Refining a minibinder against a bacterial PAS domain

The target was a bacterial PAS domain S-box protein, possibly a single domain of a longer chain. Its binding site was a largely hydrophobic set of β-strands bordered by polar and charged loops.

Target sequence: MAEPALVFAEPSGVVRIWNSGAESLFGHPAAEAIGQTLDLIVPPDYRERHWAGYRAAMAASDGNIDHASFNIPALHRDGTVMRVEVRLLVLHDSRNRVAGAMAVFSADEETAPSLPRL

Starting sequence of the 94-residue binder: MEVKFYVRAYIKDEDGDYILLIVKKDDGFYLQAVPVDDEEVKKKDPEKIKKYVKKEYEKNKEKFKKLSNKITEEEAKAIAKALKELGLDYIDEL

Backbone model:
Amino acid sequence: MAEPALVFAEPSGVVRIWNSGAESLFGHPAAEAIGQTLDLIVPPDYRERHWAGYRAAMAASDGNIDHASFNIPALHRDGTVMRVEVRLLVLHDSRNRVAGAMAVFSADEETAPSLPRL
Amino acid sequence: MEVKFYVRAYIKDEDGDYILLIVKKDDGFYLQAVPVDDEEVKKKDPEKIKKYVKKEYEKNKEKFKKLSNKITEEEAKAIAKALKELGLDYIDEL
Repeated sequence: MAEPALVFAEPSGVVRIWNSGAESLFGHPAAEAIGQTLDLIVPPDYRERHWAGYRAAMAASDGNIDHASFNIPALHRDGTVMRVEVRLLVLHDSRNRVAGAMAVFSADEETAPSLPRL
Repeated sequence: MEVKFYVRAYIKDEDGDYILLIVKKDDGFYLQAVPVDDEEVKKKDPEKIKKYVKKEYEKNKEKFKKLSNKITEEEAKAIAKALKELGLDYIDEL
């Protein structure tokens, strides 16, 4: 049973949480990943779209919204590009200020509904 | 059944710190963030963190209902494990 990969990033995109599942999936030890931006796992040709979507998510009003999974390209430490399923949980604090996002990654065996791929 | 708080983390950043809460309610688990404004809470004393979180929850009860992200039990377990491995876990229940 594979442990889900967890990545928490600040609104700026700086990584603050990187669990053992993320180490296994992406190949980066936590000590290397924490403090880096999400560019660490975003293929170069996808970065513009990624940051546009991320900034939009950080700016959006929060609500009790169904959090569907997305299939996106991701960059492994060894330079290969893989497909991952991600469930993005945008967190606002008790004063309704965006605190960042927890991303829950699953291996490419997910059967979750697909949203438009970018 | 009462609402249970699993206070599992302190995330440090340059402009402020957050405590991540996993809240168990009758209808499932929720992930929430609480800002840390109190310099005594930043000393990571579990009893002070517990008191602060309880105060923030009671003060902001209705906002927590609207702002929290509902998560699965498996997600809650994985998040709790990750926070514990980072050494940020001080409180199991309030």

All structures and effects on binding were computed, not measured. In the starting design, the first baseline, the binder's strands lay against target F8, L91 and M102, its first helix met the target loop around S94, and its second helix covered target P4 and L6.

Design 1 introduced L20M, P35Q and E56S, and predicted binding was essentially unchanged. The methionine in the second strand reached target F8, I17, L91 and M102, where leucine had made only glancing contact. However, Q35 and S56 both lost hold of target R95, so gains and losses may have cancelled.

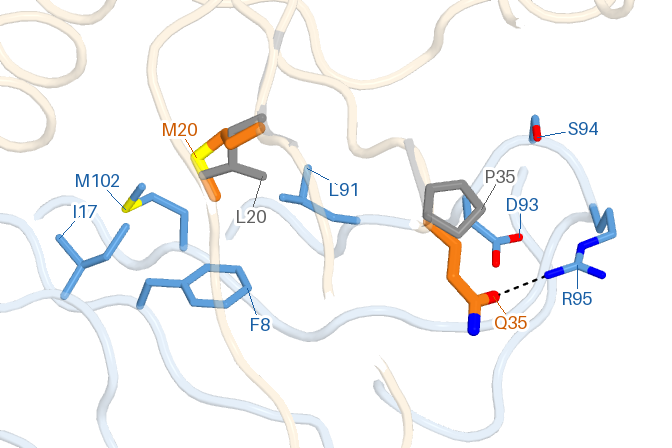
L20M and P35Q near target F8, L91, D93 and R95, with old side chains gray, new ones orange and target residues blue. The close-ups each come from a single predicted structure, whose polar contacts are dashed; a bond that most other predictions lack is treated as absent in the text.

Design 2 combined I11L, D45S and L67N, with little expected effect. In the first helix, N67 added a hydrogen bond to the backbone of target D93, but in the first strand, L11 lost isoleucine's contacts with target F8, R16 and I17. Binder position 45 lay outside the interface.

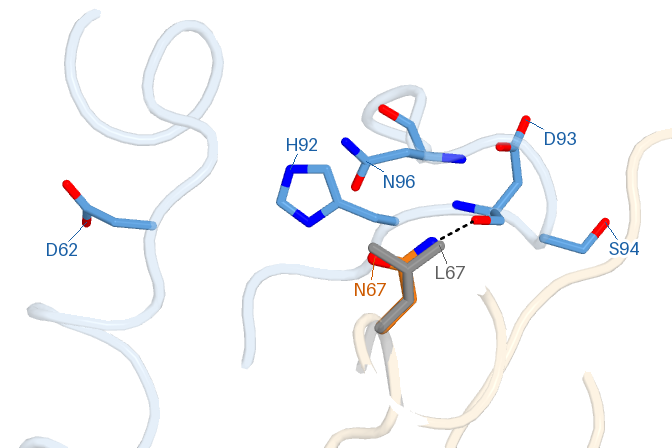
L67N beside target H92, D93 and N96.

Design 3 carried K63T, L67N and N69K, and predicted binding improved. T63 settled against target S94, R95 and N96, while N67 hydrogen-bonded to target N96 and the D93 backbone, which a leucine side chain cannot do. K69 kept a bond to the backbone of target V90 and traded target H67 and L89 for L91. Small polar residues plausibly suited the target's polar loop, although no mutation was isolated. All three entered the baseline.

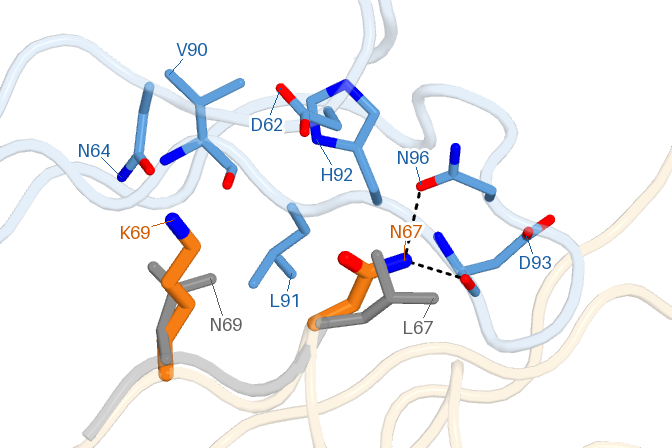
N69K and L67N along target V90 to D93 and N96.

Design 4, with L20F and V34I, left predicted binding about the same. The aromatic ring extended leucine's contact with target F8 to L91 and M102, while I34 only grazed target S94. Extra bulk at binder position 20 again brought no evident benefit.

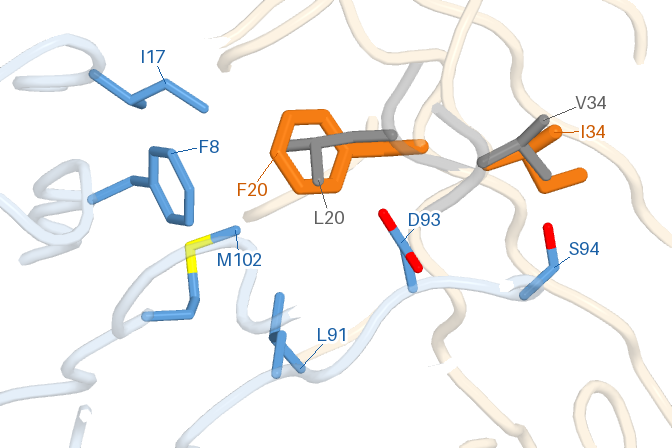
L20F and V34I with target F8, L91, S94 and M102.

In design 5, D13N, N60I and T63V were expected to hurt. N13 removed a negative charge near target E10, and I60 still met target S94. Valine, however, lost threonine's loop contacts, and binder E56 lost its salt bridge to target R95. Since valine resembles threonine without the hydroxyl, polarity may have mattered here.

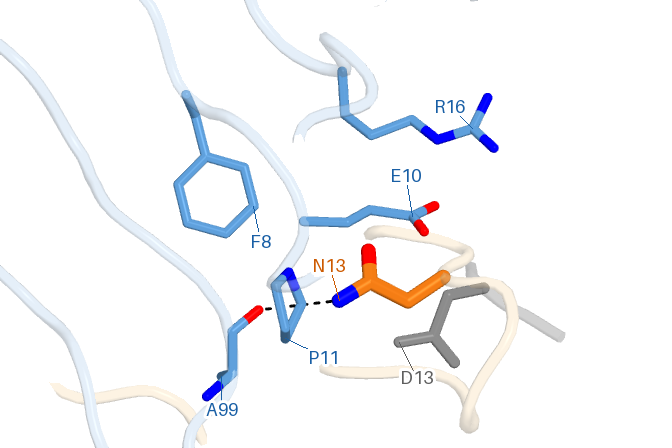
D13N near target E10 and A99.

Design 6 paired D13A with N60H and made no appreciable difference to predicted binding. H60 reached target R95 as well as S94. Alanine, in the first strand, removed the repulsion with target E10 but made no lasting contact, suggesting that removing the charge was not enough.

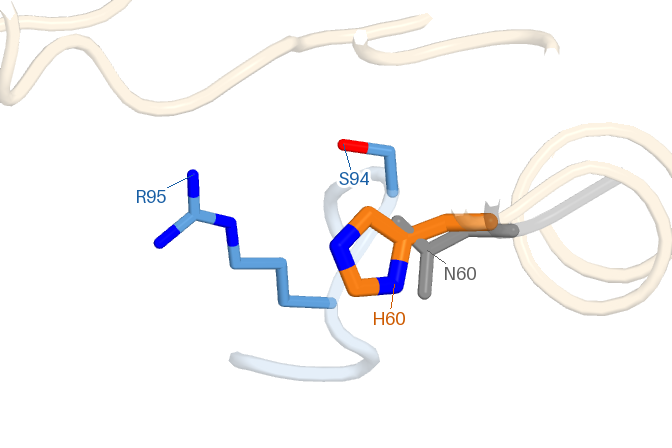
N60H beside target S94 and R95.

Design 7 introduced N60W, N67G and L86S, which reduced predicted binding. Although tryptophan added contact with target R95, glycine gave up asparagine's hydrogen bonds to target D93 and N96, and serine in the second helix lost leucine's hydrophobic contact with target I17. Either loss could have been responsible.

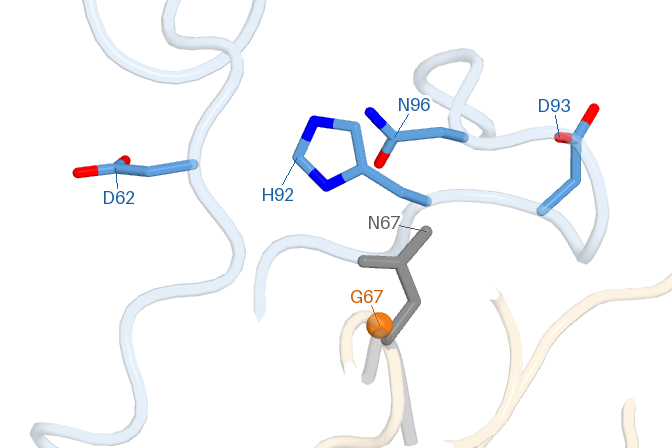
N67G near target H92, D93 and N96.

With L31V, Q32I and E75Y, design 8 was predicted to bind much like the baseline. Tyrosine exchanged the salt bridge to target R87 for contact with M102. In the third strand, the shorter V31 no longer reached that methionine, while I32 leaned on target D93 and S94. These exchanges apparently balanced.

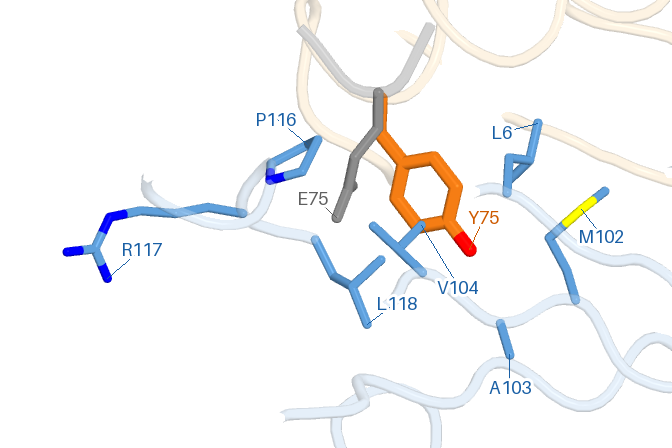
E75Y near target L6, M102 and V104.

In design 9, D13L, D15N and I79L were expected to help. Where aspartate had placed one negative charge beside another, L13 nestled among target F8, E10, R16 and A99, probably using both the aromatic ring and the carbon stems of the charged residues. The backbone of binder E14 gained a hydrogen bond to target E10. N15 stayed peripheral, and L79 shifted from target L6 to I17 while keeping M102. This combination became the baseline.

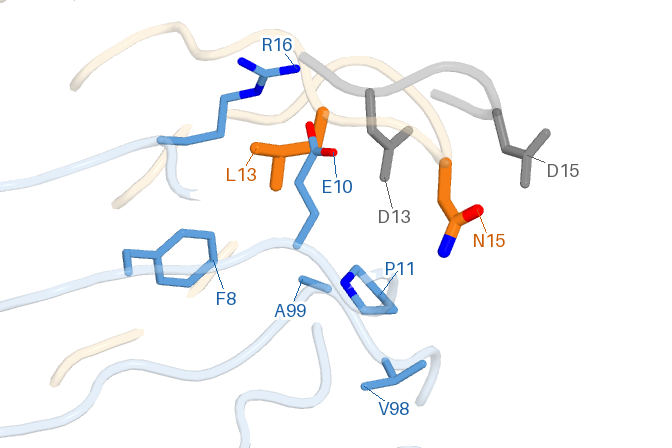
D13L and D15N among target F8, E10, R16, V98 and A99.

Design 10 brought E14D, D37A and F64Y, and predicted binding held steady. The shorter D14 lost target P11 and S12, A37 lost the salt bridge to target R95, and Y64 stayed against target S94. New hydrogen bonds from binder N15 to the backbone of target V98 and A99 may have compensated.

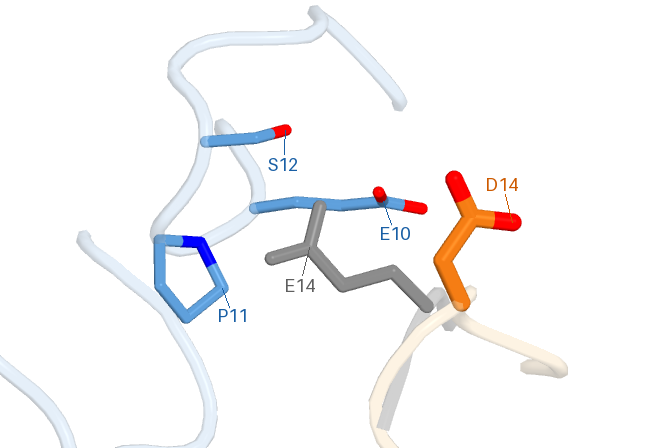
E14D beside target E10, P11 and S12.

Design 11 combined E14H, A33R and E74Y, and predicted binding was sharply reduced. Histidine lost the binder loop's hydrogen bonds to target E10 and S12. Y74 rested on target P4, and R33 reached beyond target L91 to F8, D93 and A99, but binder Y18 lost its bond to target D93. A long, charged side chain may have crowded this mostly hydrophobic patch despite adding contacts.

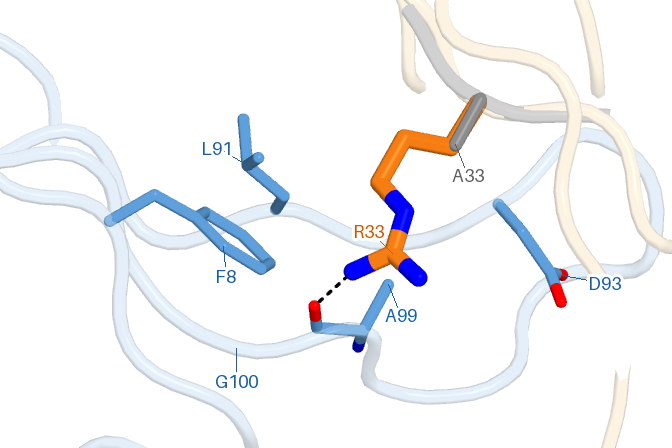
A33R among target F8, L91, D93 and A99.

The mutations of design 12, N15D, P35S and A82S, were expected to hurt. S35 gained a hydrogen bond to target D93 but lost R95, S82 drew back from target N19, and D15 remained marginal. Binder E14 also slipped from target P11 and S12, hinting that the restored charge next to it unsettled the loop.

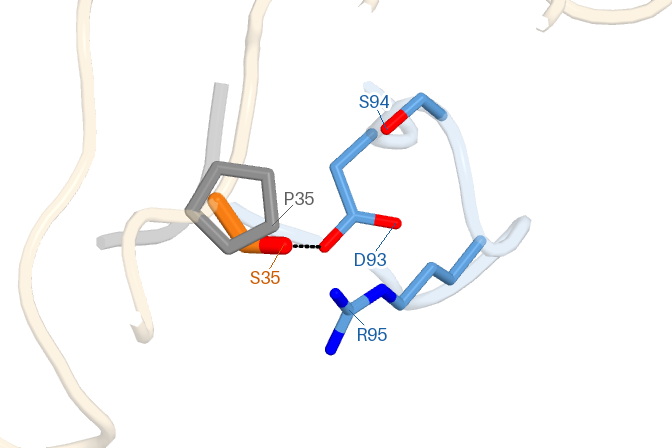
P35S beside target D93, S94 and R95.

Design 13, carrying I11L, L13A and E74A, lowered predicted binding. A13 was too short to span leucine's site between target F8, R16 and A99, and L11 lost target I17. Binder position 74 only brushed target P4 before and after, so the first-strand mutations were the likelier cause.

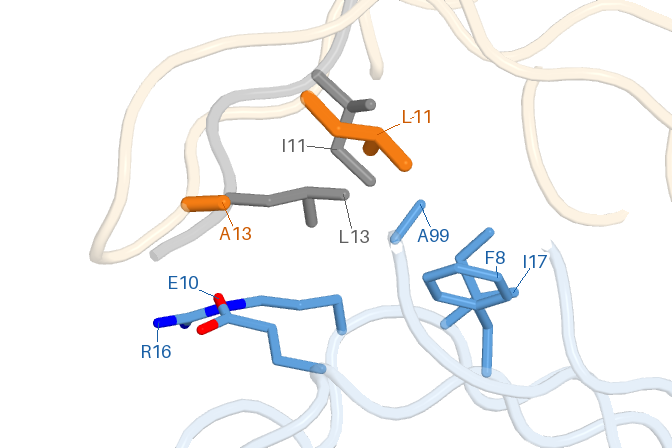
L13A and I11L near target F8, E10, R16 and I17.

In design 14, K69I, E75Y and A78R were expected to hurt greatly. Salt bridges from binder K69 to target D66 and from binder E75 to target R87 gave way to largely nonpolar contacts. R78 kept target P4 but lost alanine's contacts with E3 and L6. Because E75Y had been tolerated in design 8, the other mutations or their combination seemed more suspect.

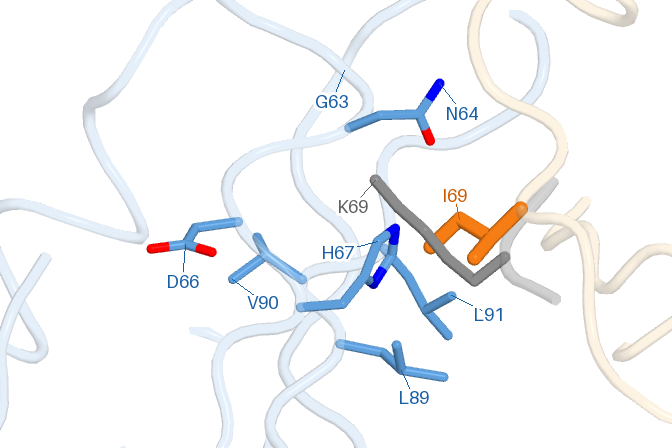
K69I near target D66, H67, L89 and L91.

Design 15 paired P35A with F64N and improved predicted binding. A35, in the third strand, kept target D93 but lost R95, and N64 gave up phenylalanine's contact with target S94. These local losses did not explain the gain. The binder may have shifted, since its K12 backbone now bonded to target R16 and its N15 to the backbone of target V98. Both mutations joined the baseline.

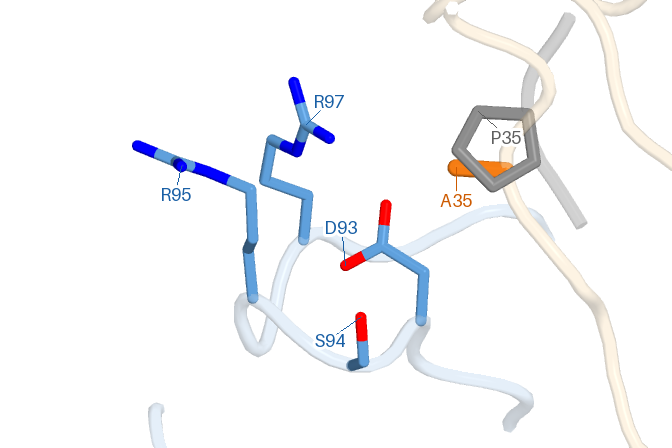
P35A near target D93, S94, R95 and R97.

Design 16 introduced V41I and T63I, leaving predicted binding unchanged. Binder position 41 stayed clear of the target. I63 met target S94 more closely than threonine now did, while binder N60 lost that contact. A hydroxyl at position 63 therefore seemed dispensable in this baseline.

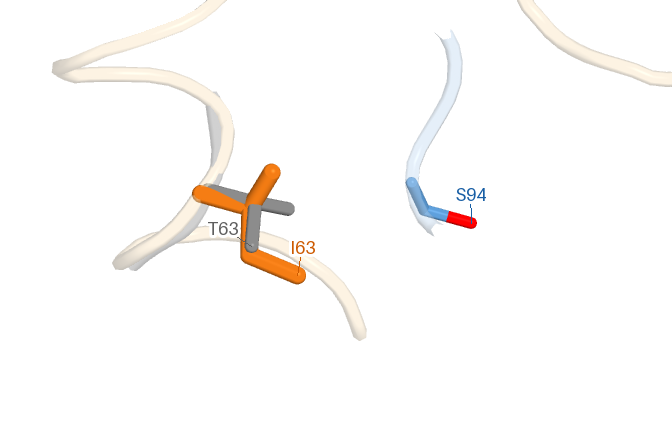
T63I beside target S94.

Design 17 restored three starting residues through L13D, N67L and K69N, and predicted binding fell steeply. D13 replaced leucine's snug fit with a like charge beside target E10, L67 lost the hydrogen bond to the backbone of target D93, and N69 lost the salt bridge to target D66. Their separate costs could not be distinguished.

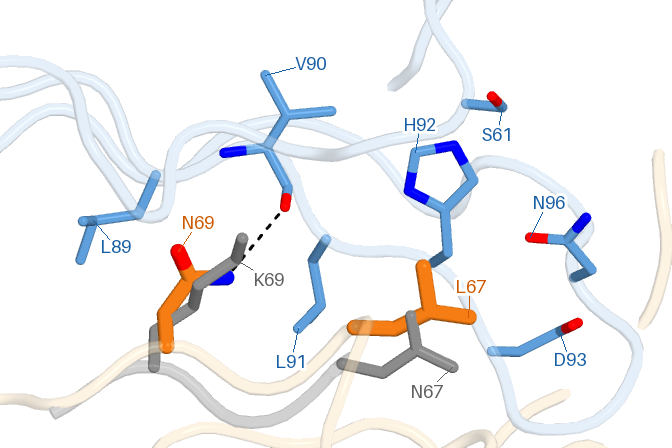
K69N and N67L along target L89 to D93.

The best overall was design 15, whose predicted binding was far better than that of the start. It carried D13L, D15N, P35A, K63T, F64N, L67N, N69K and I79L.

Final sequence: MEVKFYVRAYIKLENGDYILLIVKKDDGFYLQAVAVDDEEVKKKDPEKIKKYVKKEYEKNKETNKKNSKKITEEEAKALAKALKELGLDYIDEL

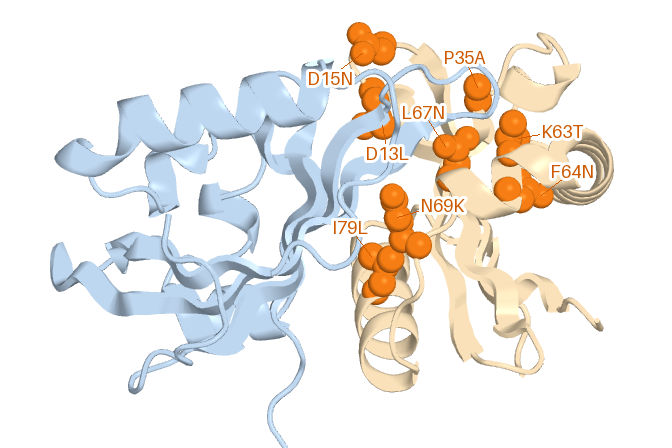
The final complex, with the target pale blue, the binder pale orange and side chains that differ from the start as orange spheres.

Against this target, the predictions favored a hydrophobic center with specific polar contacts around it, although grouped mutations left each residue's role an inference. Binder L31 and L79 covered target M102, while L79, L83 and L86 gathered around target I17. The first strand fared best with isoleucine at 11 and leucine at 13, followed by a glutamate at 14 that could reach target S12. At the rim, the favored residues were asparagine at 67, bonding to the backbone of target D93, and lysine at 69, opposite target D66. Binder E75 paired with target R87, though it appeared replaceable, and positions 33, 35, 78 and 82 did well with alanine.

The predictions disfavored combinations that put aspartate or alanine in place of binder L13, placed arginine at 33 or 78, or removed the contacts of N67, K69 or L86. Larger side chains at 20 and 60 touched more of the target without any evident gain in predicted binding.